The target is a DUF2213 domain-containing protein from Bacillota, and the sequence used here may be just one of its domains. Its binding site is broad, spanning helices, strands and loops, and is met by a 70-residue minibinder.

Target sequence: MKAYYGSRFSPNMTRTPENFLICHNVPIARTGWYDYLASELGVGGNEIVKVYRSPEEVFSKSAIASFEGKPVTDEHPPDLLTPQNVNMFLKGTTQNIRQDSKEPDLLVGDLIIYDSVLIDEINQGKREVS

Starting binder: QPLPLPKAGPFEYVYVERESDDKPAKRYKIIPDSVENGYPTYKLISDDGDDELHATNFDPDPYKIHLRRR

Backbone model:
Amino acid sequence: MKAYYGSRFSPNMTRTPENFLICHNVPIARTGWYDYLASELGVGGNEIVKVYRSPEEVFSKSAIASFEGKPVTDEHPPDLLTPQNVNMFLKGTTQNIRQDSKEPDLLVGDLIIYDSVLIDEINQGKREVS
Amino acid sequence: QPLPLPKAGPFEYVYVERESDDKPAKRYKIIPDSVENGYPTYKLISDDGDDELHATNFDPDPYKIHLRRR
Repeated sequence: MKAYYGSRFSPNMTRTPENFLICHNVPIARTGWYDYLASELGVGGNEIVKVYRSPEEVFSKSAIASFEGKPVTDEHPPDLLTPQNVNMFLKGTTQNIRQDSKEPDLLVGDLIIYDSVLIDEINQGKREVS
Repeated sequence: QPLPLPKAGPFEYVYVERESDDKPAKRYKIIPDSVENGYPTYKLISDDGDDELHATNFDPDPYKIHLRRR
């Protein structure tokens, strides 16, 4: 795993009429080189292995469509999300997935957050995107 | 019939460069493998078929976005 993708929330936030939080321009993915530990790729040793994700893959129509409407959770859930369990973990969703115009290596989106506790913690600077 | 494996997410391949072998990056096809502690895992099979890797923690997670404590 690259050690850290996490992005801080910018102050660019709005509210829906229902008072849900919209976090704008959140980095979802990027093109370029990533550092992985050897163990994350099932190879021996302690080396850093470099992995490249191409713009062709990251900005493809299928990639953008795949990230649209994706569940947002409070911490990592204990298992894959399915139609049978998603209601237990769903705290928000993604929308408006696009290549960023300012940082062209970034795939960005907006997050809508439904959960009041999570909204408060985001506003307090206690959360990052992962 | 086996249980459905997770999809490889939106990405079909990656390039992998290993410092230890001092060779150019090779392209690997991403193939769904399993799930470990809520994270999907993947096989990476080189285009020439000679190399296979077991990959975890692909970023971004293809099944959700999660907000972790700082």

All structures and binding effects described here are computed, not measured in a laboratory. Each mutant is compared with the parent, the best design so far, and its substitutions are carried forward only if it does better.

## Mutant 1: position 57

Applied to the parent, asparagine 57 to histidine is predicted to be binding-neutral. In a binder loop, Asn57 hydrogen-bonds to target Glu40, whereas histidine only grazes target Tyr36. That bond seems dispensable, although a new backbone bond between binder Gly38 and target Pro78 may compensate.

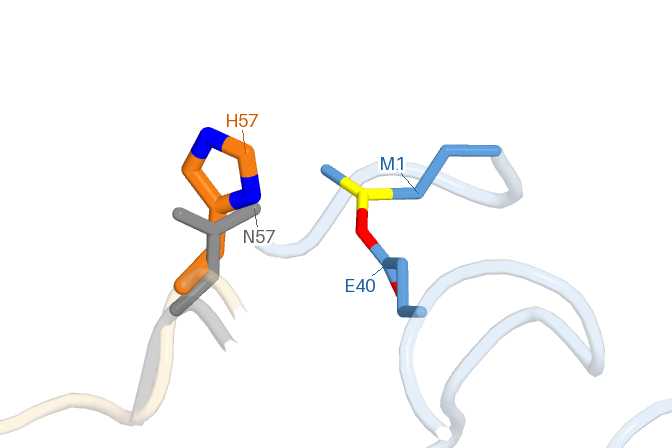
Asparagine 57 (gray) to histidine (orange), with target Met1 and Glu40 (blue). These views use one predicted model apiece and draw its polar contacts as dashes; only those that persist from model to model count as bonds in the text.

## Mutant 2: positions 60 and 65

Proline 60 to alanine with isoleucine 65 to methionine likely makes the modelled binder neither tighter nor looser. Alanine gives up the loop's contact with target Phe67. In the binder's last strand, methionine trades target Val72 for Thr94 but preserves the backbone bonds to target Pro71 and Thr73, which may explain the tolerance.

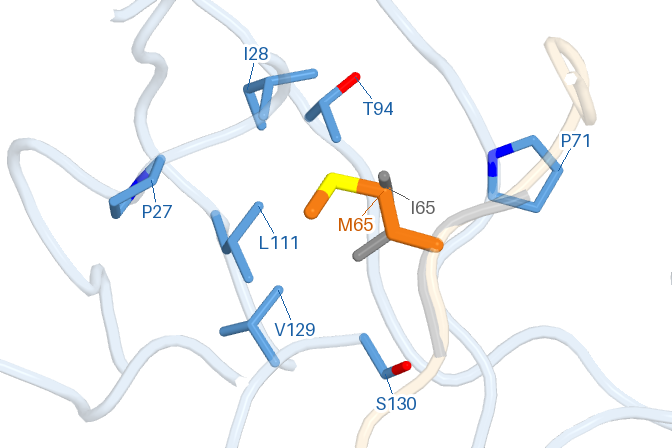
Isoleucine 65 to methionine, with target Ile28, Pro71 and Thr94.

## Mutant 3: position 17

Changing glutamate 17 to arginine keeps the binder's predicted affinity. This position in the first strand stops resting against target Trp33 but still pairs with the backbone of target Lys50, a bond that either side chain allows.

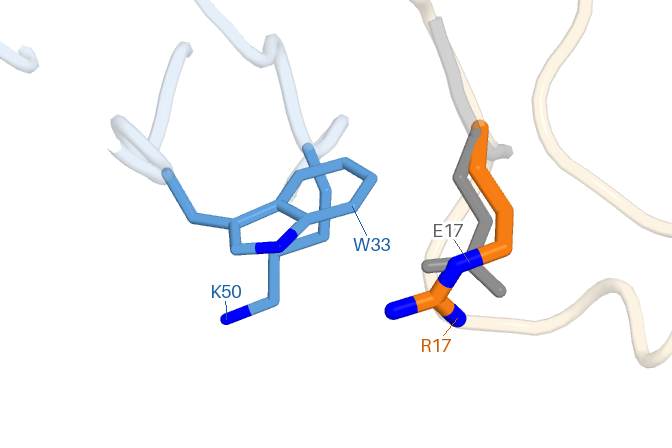
Glutamate 17 to arginine, with target Trp33 and Lys50.

## Mutant 4: positions 11 and 18

Phenylalanine 11 to leucine with arginine 18 to leucine has essentially no effect on computed binding. Both lie in binder loops: Leu11 no longer reaches target Phe67, and Leu18 forfeits a salt bridge to target Glu47. The contacts do not explain why these losses cost so little.

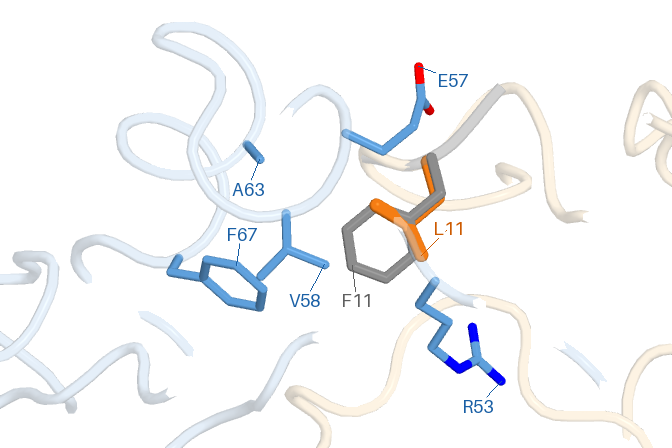
Phenylalanine 11 to leucine, with target Arg53, Glu57, Val58 and Phe67.

## Mutant 5: positions 37 and 67

The mutant combining asparagine 37 to threonine and leucine 67 to tyrosine is expected to lose affinity. Binder Leu67, in the last strand, sits among hydrophobic target residues Phe9, Val72, Leu118, Ile122 and Val129. Tyrosine reaches new neighbours but loses target Phe9 and the backbone pairing with target Glu75. The binder's loop residue 37 also loses its light contact with target His76 and Pro78, so either substitution could be responsible.

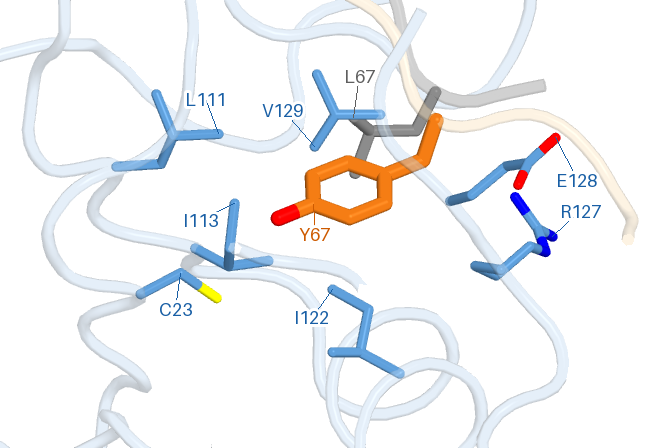
Leucine 67 to tyrosine, with target Leu111, Ile113, Ile122 and Val129.

## Mutant 6: positions 12 and 66

Applied to the parent, glutamate 12 to serine with histidine 66 to glutamine is predicted to favor binding. Serine keeps the loop's backbone hydrogen bond to target Glu57 while removing a negative charge beside it, plausibly easing repulsion. In the last strand, glutamine stays paired with target Ser130 and adds a hydrogen bond to the backbone of target His76. Either could account for the gain, and both pass into the new parent.

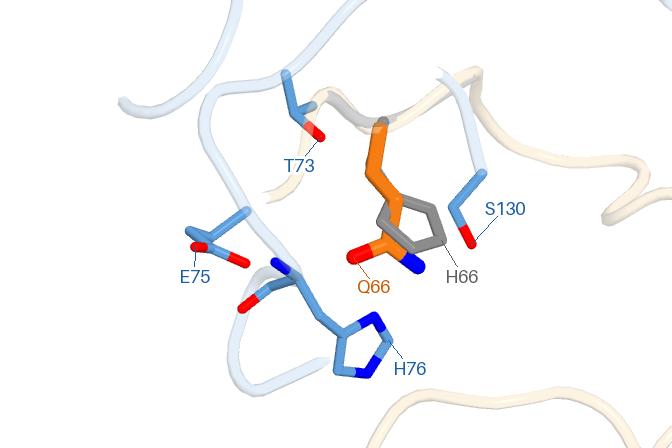
Histidine 66 to glutamine, with target Glu75, His76 and Ser130.

## Mutant 7: positions 68 and 69

Arginine 68 to glutamate with arginine 69 to methionine likely leaves predicted binding neither tighter nor looser. The last strand loses salt bridges to target Glu128 and Glu121, and binder Glu68 now faces a like charge. Its backbone still pairs with target Glu128, however, and methionine removes a positive charge near target Arg127, so the effects may offset one another.

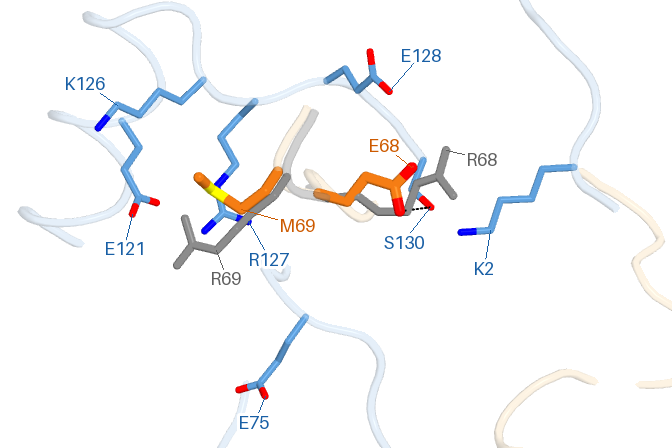
Arginine 68 to glutamate and arginine 69 to methionine, with target Glu121, Arg127 and Glu128.

## Mutant 8: positions 11 and 67

Introducing phenylalanine 11 to leucine and leucine 67 to glutamine sharply lowers predicted affinity. Binder Leu11 loses target Ala63, while binder Gln67 loses target Val72 and Val129 along with its backbone bonds. A polar amide probably suits this hydrophobic pocket poorly, though the two substitutions' effects cannot be separated.

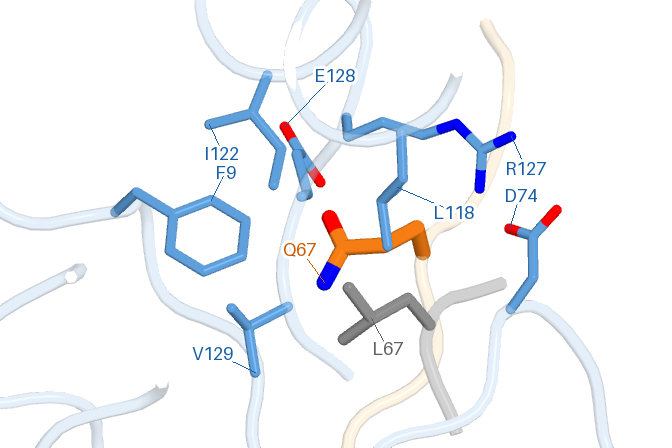
Leucine 67 to glutamine, with target Phe9, Leu118 and Arg127.

## Mutant 9: positions 10 and 64

Proline 10 to glycine with lysine 64 to proline weakens modelled binding. Glycine has no side chain to replace proline's contacts with target Ala63 and Phe67, and binder Pro64 drops lysine's hydrogen bond to target His76. Loosening one loop and stiffening another may also contribute.

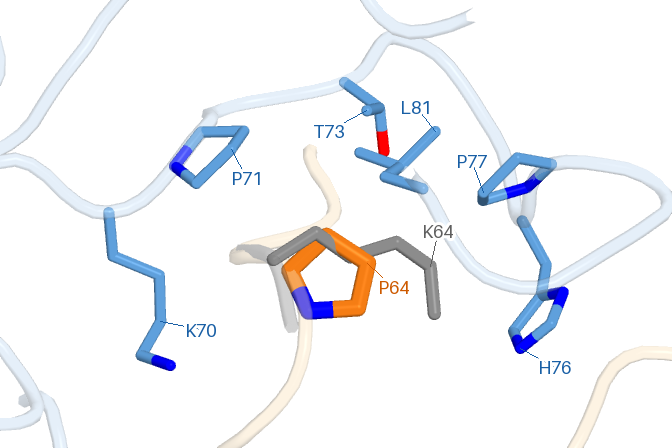
Lysine 64 to proline, with target Thr73, His76, Pro77 and Leu81.

## Mutant 10: positions 15 and 63

The mutant carrying tyrosine 15 to glutamine and tyrosine 63 to arginine is predicted to lose a great deal of affinity. In the first strand, glutamine retains both backbone pairing and packing with target Tyr52. Arginine, in a loop, leaves target Leu80 and only brushes target Lys70. That lost nonpolar contact is the more visible suspect, but neither change is tested alone.

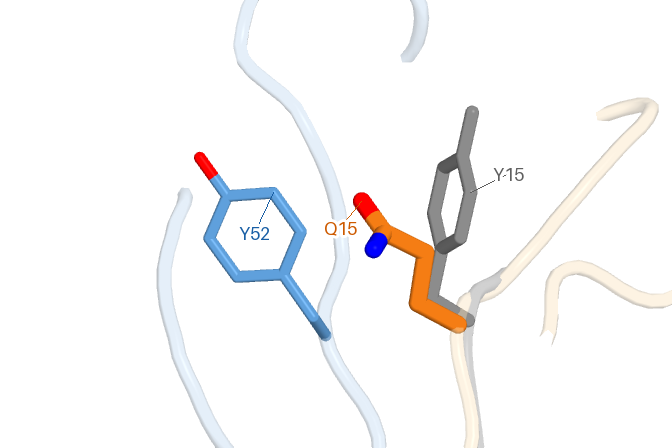
Tyrosine 15 to glutamine, with target Tyr52.

## Mutant 11: positions 3 and 63

Applied to the parent, leucine 3 to lysine with tyrosine 63 to glutamine favors computed binding. Binder residue 3, near the N-terminus, makes no lasting target contact in either form. Glutamine keeps target Leu80, lies against target Leu81 and hydrogen-bonds to its backbone, making it the likelier contributor. This double mutant becomes the parent.

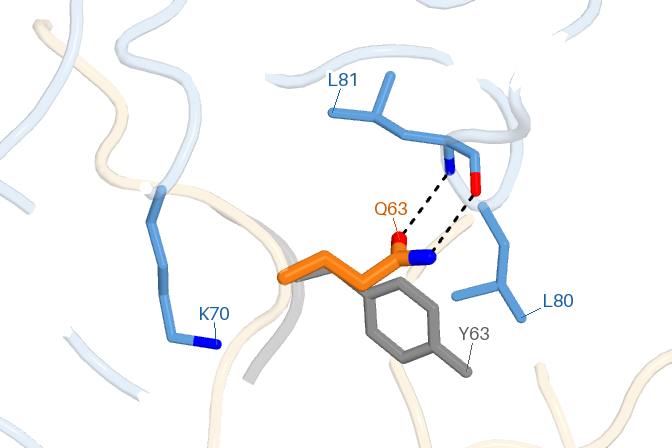
Tyrosine 63 to glutamine, with target Lys70, Leu80 and Leu81.

## Mutant 12: positions 39 and 60

Tyrosine 39 to asparagine with proline 60 to alanine is predicted to make a much looser binder. In the third strand, asparagine replaces ring packing against target His76 with a hydrogen bond. Alanine loses a backbone bond to target Arg53, and binder Arg18 loses its salt bridge. Since Ala60 is tolerated in mutant 2, the missing ring may matter more, although the parents differ.

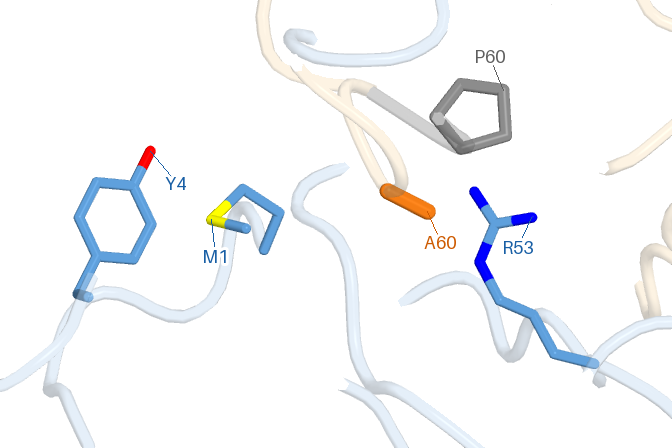
Proline 60 to alanine, with target Met1, Tyr4 and Arg53.

## Mutant 13: position 64

Changing lysine 64 to alanine raises predicted affinity, giving a new parent. This loop residue keeps target Pro71 but sheds target Thr73, His76 and Leu81, while binder Arg70 gains a salt bridge to target Glu128. The local contacts do not explain the gain. Perhaps a small residue lets the adjoining strand settle, provided it does not constrain the backbone as proline may in mutant 9.

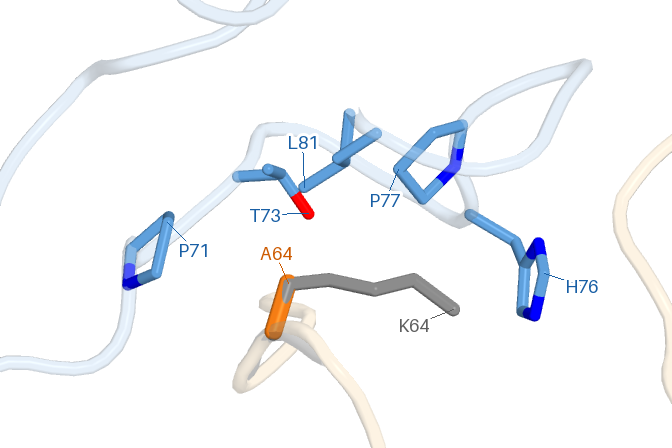
Lysine 64 to alanine, with target Pro71, Thr73, His76 and Leu81.

## Mutant 14: positions 55 and 65

Alanine 55 to glutamate with isoleucine 65 to phenylalanine greatly weakens predicted binding. Both strand residues add contacts: glutamate hydrogen-bonds to target Tyr36, and phenylalanine reaches target Phe67 and Lys70. Yet binder Thr56 loses its backbone pairing with target Glu40. The added bulk, or the new charge near that glutamate, may disturb the fit.

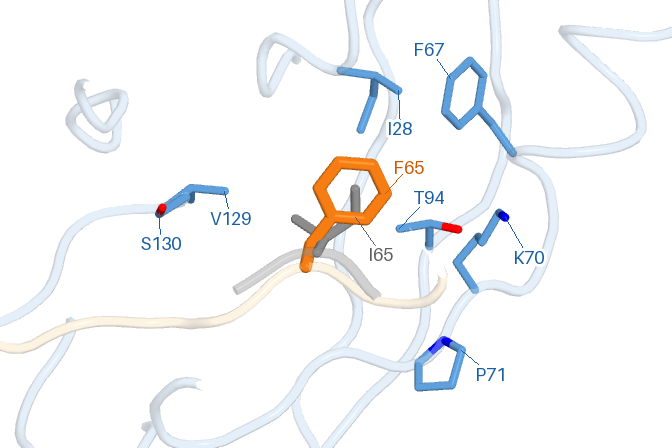
Isoleucine 65 to phenylalanine, with target Ile28, Phe67, Lys70 and Thr94.

## Mutant 15: positions 56 and 57

The mutant with threonine 56 to arginine and asparagine 57 to serine is expected to lose affinity. Arginine keeps the backbone pairing with target Glu40 but loses the bond made by threonine's hydroxyl. Serine lacks asparagine's bonds to target Tyr36 and Glu40. Given mutant 1, this loop may tolerate losing polar contacts at position 57 more readily than at both positions.

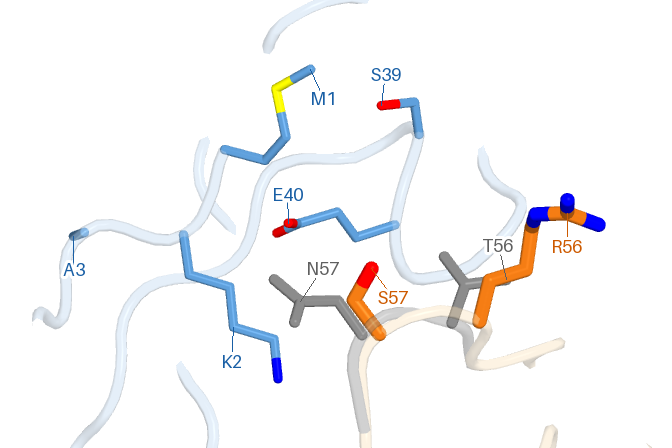
Threonine 56 to arginine and asparagine 57 to serine, with target Met1, Ser39 and Glu40.

## Mutant 16: positions 5 and 11

Applied to the parent, leucine 5 to threonine with phenylalanine 11 to tyrosine disfavors modelled binding. The binder's loop residue 5 only skims target Leu80 either way, and tyrosine keeps all of phenylalanine's neighbours. These contacts offer no clear cause, though placing a hydroxyl in a largely nonpolar patch could be costly.

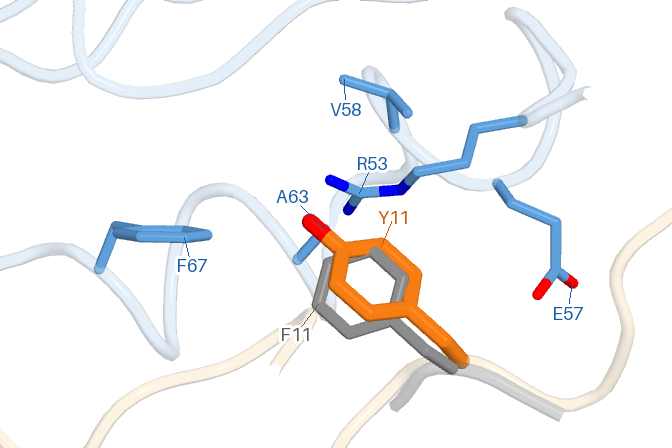
Phenylalanine 11 to tyrosine, with target Glu57, Val58, Ala63 and Phe67.

## Mutant 17: position 11

Introducing phenylalanine 11 to leucine alone lowers predicted affinity steeply. Leucine picks up target Arg53 but loses target Ala63 and Phe67, suggesting that the ring spans a patch leucine cannot cover. This substitution may therefore share in mutant 8's loss. Its tolerance in mutant 4, with another parent and a companion substitution, suggests that the cost depends on context.

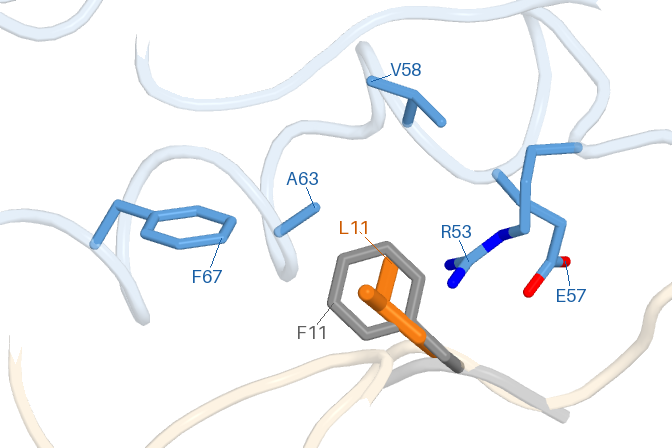
Phenylalanine 11 to leucine, with target Arg53, Val58, Ala63 and Phe67.

## Mutant 18: position 67

Leucine 67 to tyrosine alone has no appreciable effect on predicted binding. Tyrosine exchanges target Phe9 and Val72 for neighbours including Cys23 and Leu111, and stays paired with target Thr73, though not Glu75. The pocket apparently accepts a ring, so mutant 5's loss may reflect its threonine or its different parent.

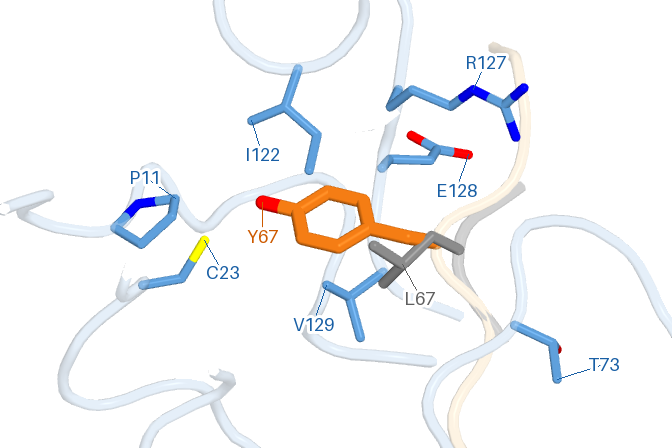
Leucine 67 to tyrosine, with target Cys23, Ile122, Arg127 and Val129.

## Mutant 19: position 4

The effect of proline 4 to glutamine on computed binding is negligible. Either residue, in the binder's N-terminal loop, makes only glancing contact with target Leu80, so there is probably little to gain or lose.

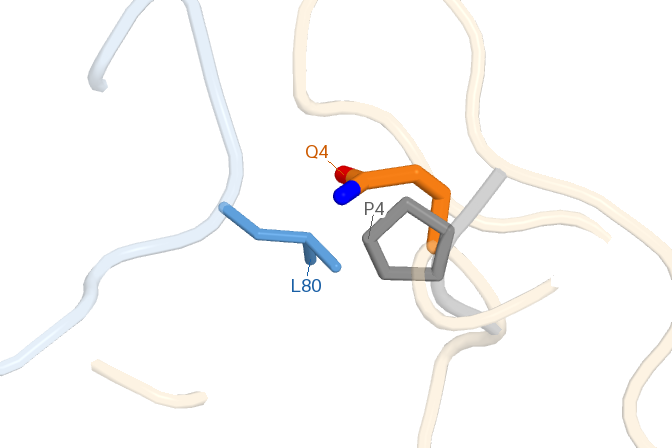
Proline 4 to glutamine, with target Leu80.

## The resulting design

Mutant 13 is the best design overall, predicted to bind far better than the start and modelled with a confident interface. It carries leucine 3 to lysine, glutamate 12 to serine, tyrosine 63 to glutamine, lysine 64 to alanine and histidine 66 to glutamine.

Final binder: QPKPLPKAGPFSYVYVERESDDKPAKRYKIIPDSVENGYPTYKLISDDGDDELHATNFDPDPQAIQLRRR

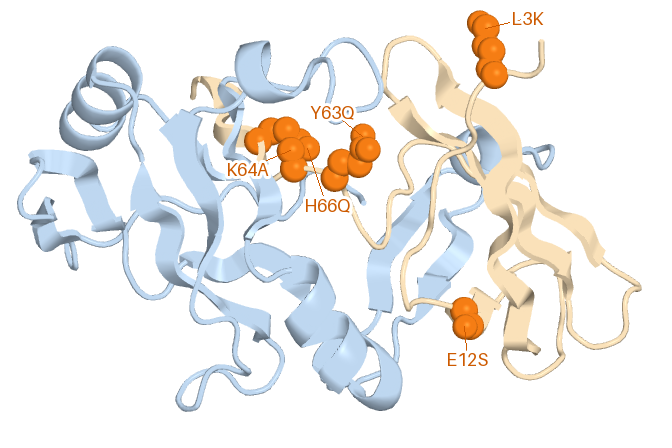
The final complex, with the target pale blue, the binder pale orange and the substituted side chains as orange spheres.

The predictions favor a binder built on backbone pairing. Binder residues 65 to 70 pair with target Pro71, Thr73, Glu75, Lys126, Glu128 and Ser130. Binder residues 15 and 17 pair with target Tyr52 and Lys50, and binder residues 54 and 56 with target Glu40 to Gly42.

On that frame, they favor well-fitted hydrophobic side chains: phenylalanine at 11 against target Val58, Ala63 and Phe67, isoleucine or methionine at 65, and leucine at 67, where tyrosine is also tolerated in the final design. Alanine is preferred at 64, the only gain traced to a single substitution. Paired substitutions support an uncharged residue at 12 beside target Glu57, glutamines at 63 and 66, and keeping binder Pro10, Tyr39 and Thr56. Binder positions 4, 17, 68 and 69 look more permissive.

The clearest thing to avoid is leucine at 11 in the final design. With less certainty, because each comes with another substitution, the predictions also disfavor tyrosine at 11, glutamate at 55, arginine at 63, proline at 64, phenylalanine at 65 and a polar amide at 67.